The target was an HTH cro/C1-type domain-containing protein from Candidatus Peregrinibacteria.

Target sequence, possibly a single domain: MGILVKKVAKNLKELRKQRGITQEEAADLCEMEYKQYQRYESNTLKDMRLSSIEKLAKGFGIEPSDLFAA

Starting antibody Fv, with heavy (HC) and light (LC) chains each numbered sequentially: VH: EVQLVESGGGVVQPGGSLRLSCAASGFTISDDFMHWVRQAPGKGLEWVSVIDPSDGETYYADSVKGRFSISRDDSKNSLYLQMNSLRTEDTALYYCAKDTIYYLDDSGDFDDVMAVWGQGTTVTVSS VL: QSVLTQPPSASGTPGQRVTISCSGSSSNIGRNSVNWYQQLPGTAPKLLIYSNNKRPSGVPDRFSGSKSGTSASLAISGLQSEDEADYYCAAVGSGNADVFGGGTKLTVL

All structures and binding effects here were computed, not measured.

The first variant, LC G95Q, replaced a CDR-L3 glycine whose backbone hydrogen-bonded to target Glu24. Following the substitution, predicted binding was essentially unchanged, and the starting design remained the baseline. The glutamine only grazed Glu24, which suggested that the lost bond mattered little.

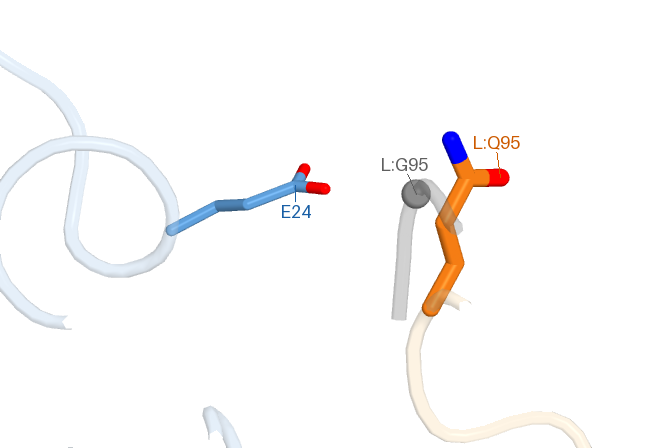
LC G95Q beside target Glu24, with the old residue in gray, the new one in orange and the target in blue. These views use one predicted model apiece and draw its polar contacts as dashes; the description keeps to bonds found in a majority of the models.

HC D112E lengthened a CDR-H3 aspartate that lay against target Arg39 and formed a salt bridge with it. The predicted effect was a decrease in binding. Glutamate kept the bridge but leaned on target Lys35, and CDR-H2 lost links to target Arg16 and Gln38. The extra methylene may have shifted the fit.

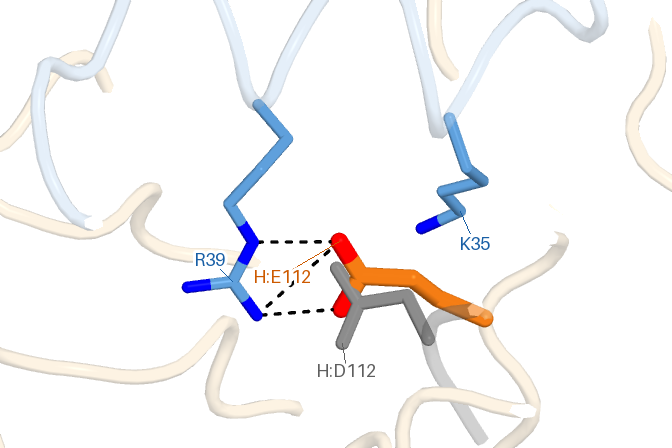
HC D112E with target Lys35 and Arg39.

HC F33A/Y103E/D112E combined that substitution with the removal of two rings. HC Phe33 in CDR-H1 had touched target Lys35, Gln38 and Arg39, and HC Tyr103 in CDR-H3 had touched target Leu45 and Lys46. Against the baseline, modelled binding was judged far worse. No reliable pose emerged, and although lost aromatic packing was a plausible cause, no single substitution could be blamed.

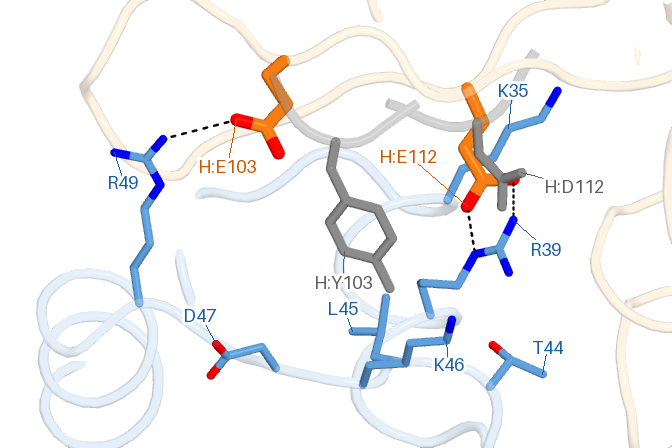
HC Y103E/D112E with target Lys35, Arg39, Leu45 and Lys46.

LC R31I removed a CDR-L1 arginine that paired with target Asp28, hydrogen-bonded to the Met32 backbone and rested on Tyr34. The complex showed impaired binding in the prediction. Isoleucine merely brushed target Glu33, probably lacking the reach and charge for this acidic patch.

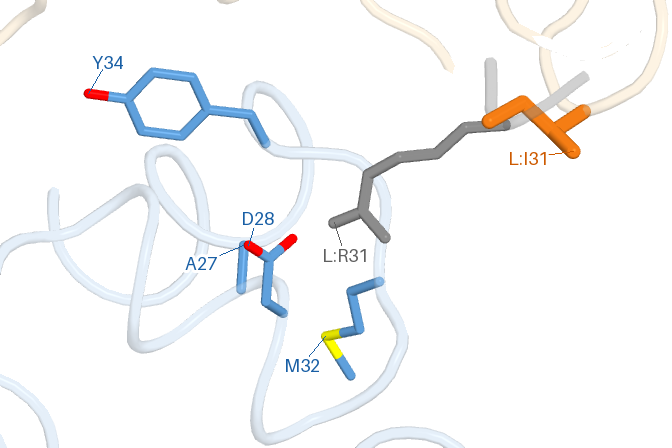
LC R31I with target Asp28, Met32 and Tyr34.

HC D105Y replaced a CDR-H3 aspartate in marginal contact with target Arg49. There was no appreciable change in computed binding, and the substitution was not kept. Tyrosine bonded to Arg49 through its own backbone, so the ring apparently added little.

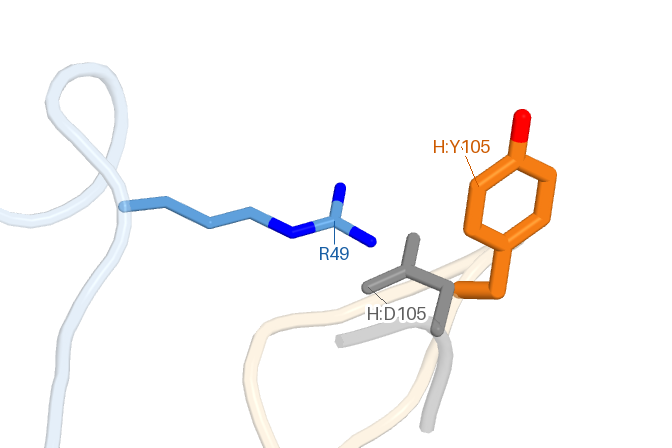
HC D105Y beside target Arg49.

HC F110H altered a CDR-H3 phenylalanine nestled among target Gln36, Arg39, Tyr40 and Leu45. This variant was predicted to bind worse than the baseline. Histidine kept the same neighbors and hydrogen-bonded to the Gln36 backbone, but its smaller, more polar ring probably suited the partly hydrophobic pocket less well.

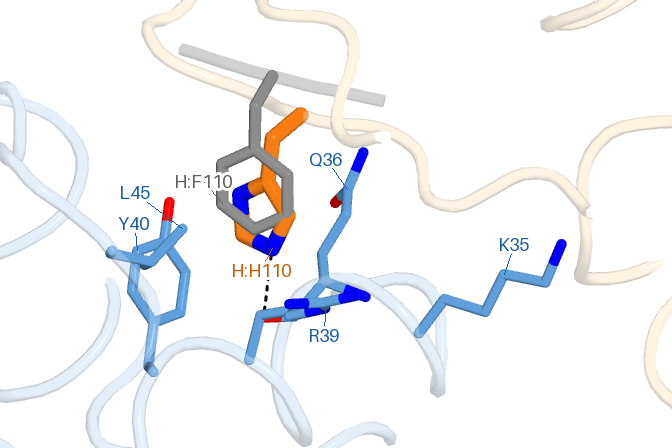
HC F110H among target Gln36, Arg39, Tyr40 and Leu45.

HC P53R exchanged a CDR-H2 proline that sat against target Ser42. Following the substitution, modelled binding was severely impaired. Arginine only skimmed target Arg39 and Ser42, while HC Asp31 and HC Tyr59 lost hydrogen bonds to the target. The compact, rigid proline may have been holding the loop in place.

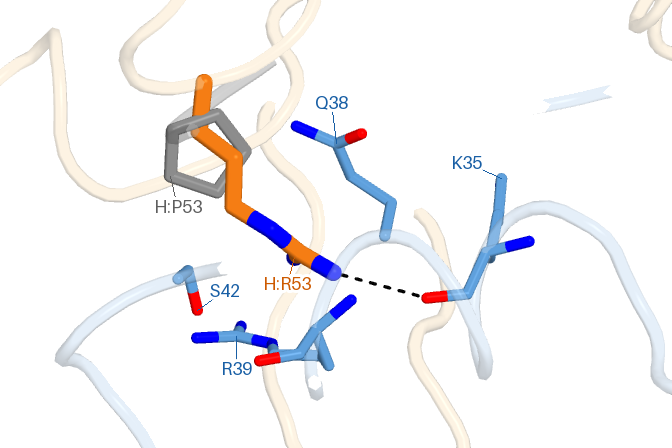
HC P53R with target Gln38, Arg39 and Ser42.

HC S54R was combined with LC R31N/S94K. HC Ser54 in CDR-H2 had bonded to target Gln23 and touched Glu41 and Ser42, LC Arg31 had paired with target Asp28, and LC Ser94 in CDR-L3 had grazed target Glu24 and Tyr34. The computed result was a drop in binding. None of the new residues made firm contact. Losing LC Arg31 probably contributed again, though the effects could not be separated.

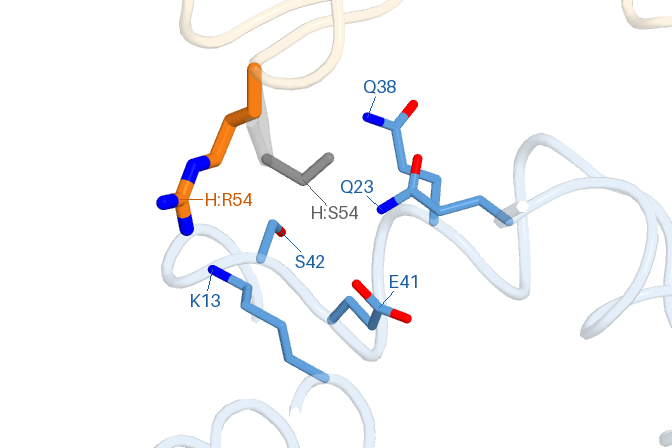
HC S54R with target Gln23, Glu41 and Ser42.

HC I101Y enlarged a CDR-H3 residue lying against target Arg39 and Leu45. Compared with the baseline, its predicted binding was worse. Tyrosine retained both contacts, and hydrogen bonds appeared elsewhere, but CDR-H1 and CDR-H2 lost interactions. The bulkier ring may have displaced those loops.

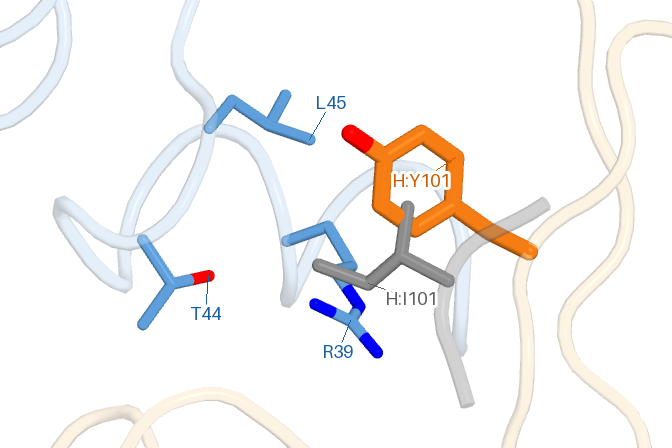
HC I101Y with target Arg39, Thr44 and Leu45.

HC G108A/D109E in CDR-H3 was combined with LC V92F in CDR-L3. HC Asp109 had rested on target Arg49, which HC Gly108 scarcely reached, and LC Val92 had touched target Lys35. The complex showed improved predicted binding, and this variant became the baseline.

HC Glu109 hydrogen-bonded to target Tyr40, Ser52 and the Arg49 backbone, LC Phe92 covered target Tyr34 as well as Lys35, and HC Ala108 lightly touched target Gln36. Elsewhere, HC Phe33 gained contact with target Ser42 and Thr44, while HC Asp31 and HC Asp32 released target Arg39. The longer reach of glutamate and phenylalanine plausibly helped, but none of the three substitutions was tested alone.

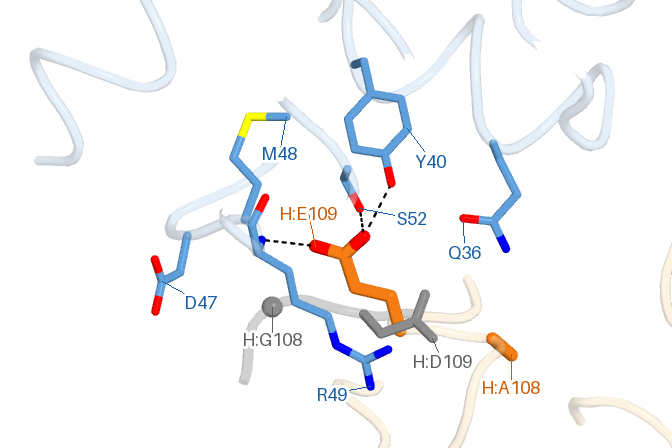
HC G108A/D109E with target Gln36, Tyr40, Arg49 and Ser52.

HC Y103T shortened the tyrosine that, in the new baseline, hydrogen-bonded to the backbone of target Lys46. Predicted binding decreased. Threonine made no lasting contact, presumably because it could not span the gap to that target loop.

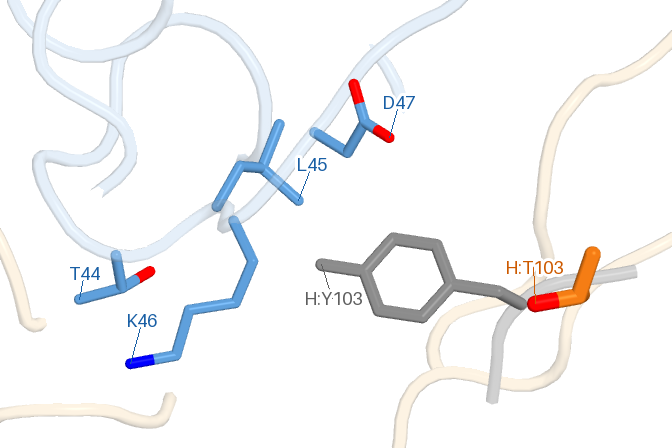
HC Y103T beside the target loop from Thr44 to Asp47.

HC S54D put a charge in place of the serine, which now lay against target Ser42 and Asn43. Its modelled binding was judged worse than the baseline's. Aspartate hydrogen-bonded to Asn43, but HC Phe33 lost contact with target Ser42 and Thr44. Accommodating a carboxylate may have cost more than the bond returned.

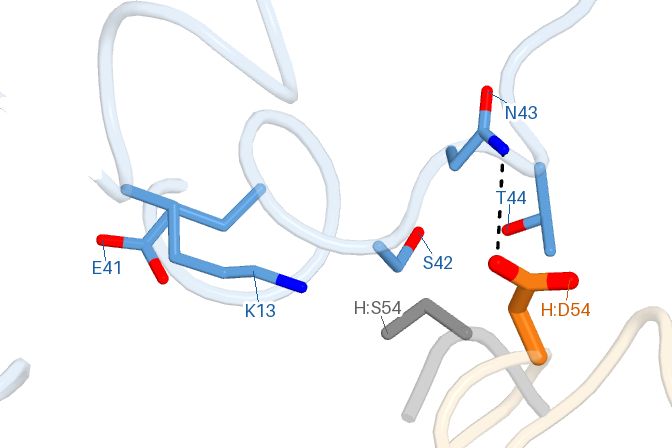
HC S54D with target Glu41, Ser42, Asn43 and Thr44.

LC S33D changed a CDR-L1 serine that by then only grazed target Glu33. With this substitution, the complex showed weaker computed binding. The aspartate sat near Glu33 with no compensating bond, so repulsion was the likely cause.

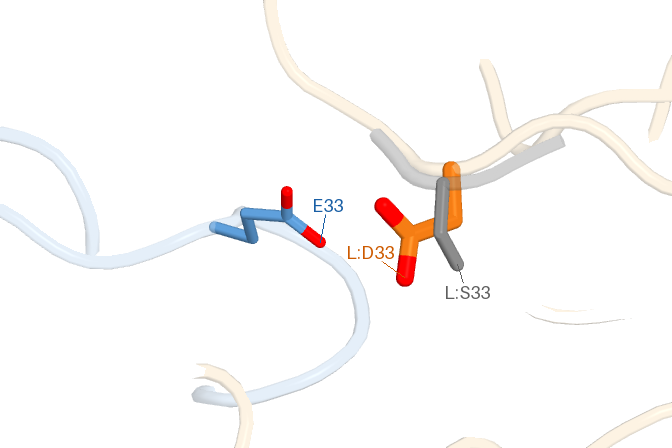
LC S33D beside target Glu33.

LC N32D changed the neighboring asparagine, which loosely touched target Glu33, Tyr34 and Lys35. The predicted effect was an increase in binding, and the substitution joined the baseline. This aspartate was also near Glu33, but it lay against Tyr34 and hydrogen-bonded to the backbones of Tyr34 and Lys35. HC Asp111 gained a salt bridge to target Lys35, while LC Arg31 lost its bridge to target Asp28. Backbone NH groups are good partners for a carboxylate, and these bonds probably outweighed the repulsion.

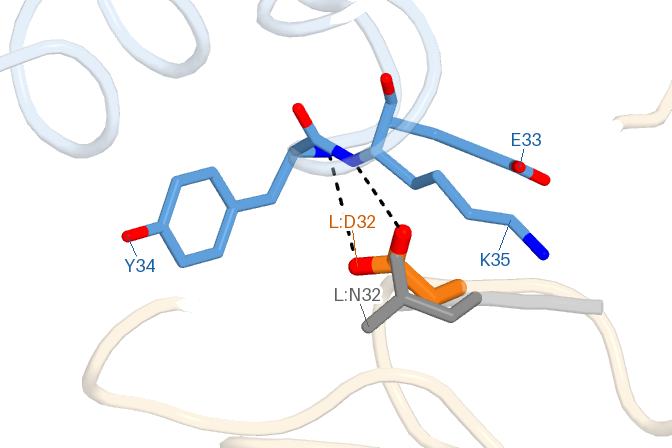
LC N32D with target Glu33, Tyr34 and Lys35.

LC N96G removed a CDR-L3 side chain that hydrogen-bonded to target Tyr34 and Gln38. Set against the baseline, the variant was predicted to bind better and was kept. Glycine retained only the bond from its backbone to Tyr34. The contacts did not explain the gain, although glycine may have relieved strain in the loop.

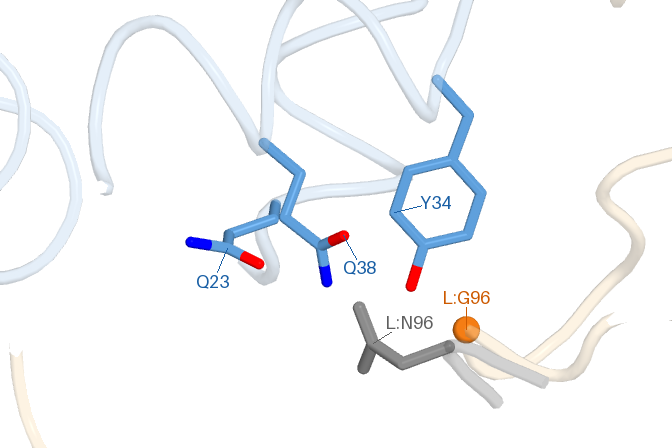
LC N96G with target Gln23, Tyr34 and Gln38.

The best design overall carried HC G108A/D109E and LC N32D/V92F/N96G. Its interface was modelled with confidence, and its predicted binding was far better than that of the starting design.

Final sequence: VH: EVQLVESGGGVVQPGGSLRLSCAASGFTISDDFMHWVRQAPGKGLEWVSVIDPSDGETYYADSVKGRFSISRDDSKNSLYLQMNSLRTEDTALYYCAKDTIYYLDDSAEFDDVMAVWGQGTTVTVSS VL: QSVLTQPPSASGTPGQRVTISCSGSSSNIGRDSVNWYQQLPGTAPKLLIYSNNKRPSGVPDRFSGSKSGTSASLAISGLQSEDEADYYCAAFGSGGADVFGGGTKLTVL

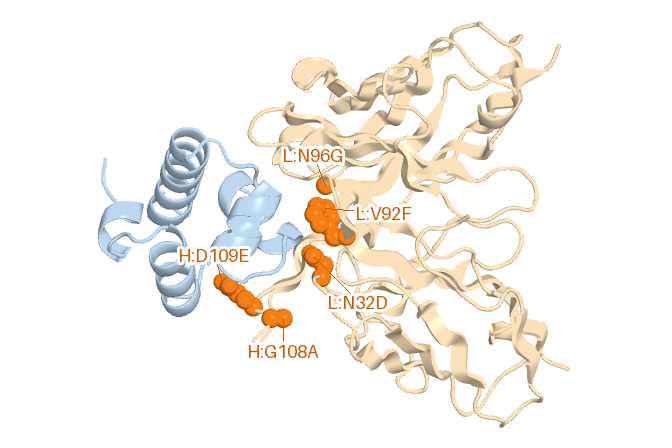
The final complex, with the target in pale blue, the binder in pale orange and the substituted side chains as orange spheres.

The predictions favored an interface centered on CDR-H3, with phenylalanine at HC 110 in the pocket by target Tyr40 and Leu45, isoleucine at HC 101, and tyrosine at HC 103 reaching the target Lys46 backbone. Aspartates at HC 99, 111 and 112 met target Arg39 and Lys35. HC Glu109 and LC Phe92 were favored as a set with HC Ala108. Around this center, the preferred design kept aromatic HC Phe33, compact HC Pro53 and HC Ser54, and LC Arg31, which ended up paired with target Glu24. Near target Tyr34, the predictions preferred aspartate at LC 32 and glycine at LC 96.

They disfavored larger side chains at HC 53, 101 and 112, charge at HC 54, a short residue at HC 103, a polar ring at HC 110, loss of LC Arg31, and an acid at LC 33, where nothing offset the charge of target Glu33.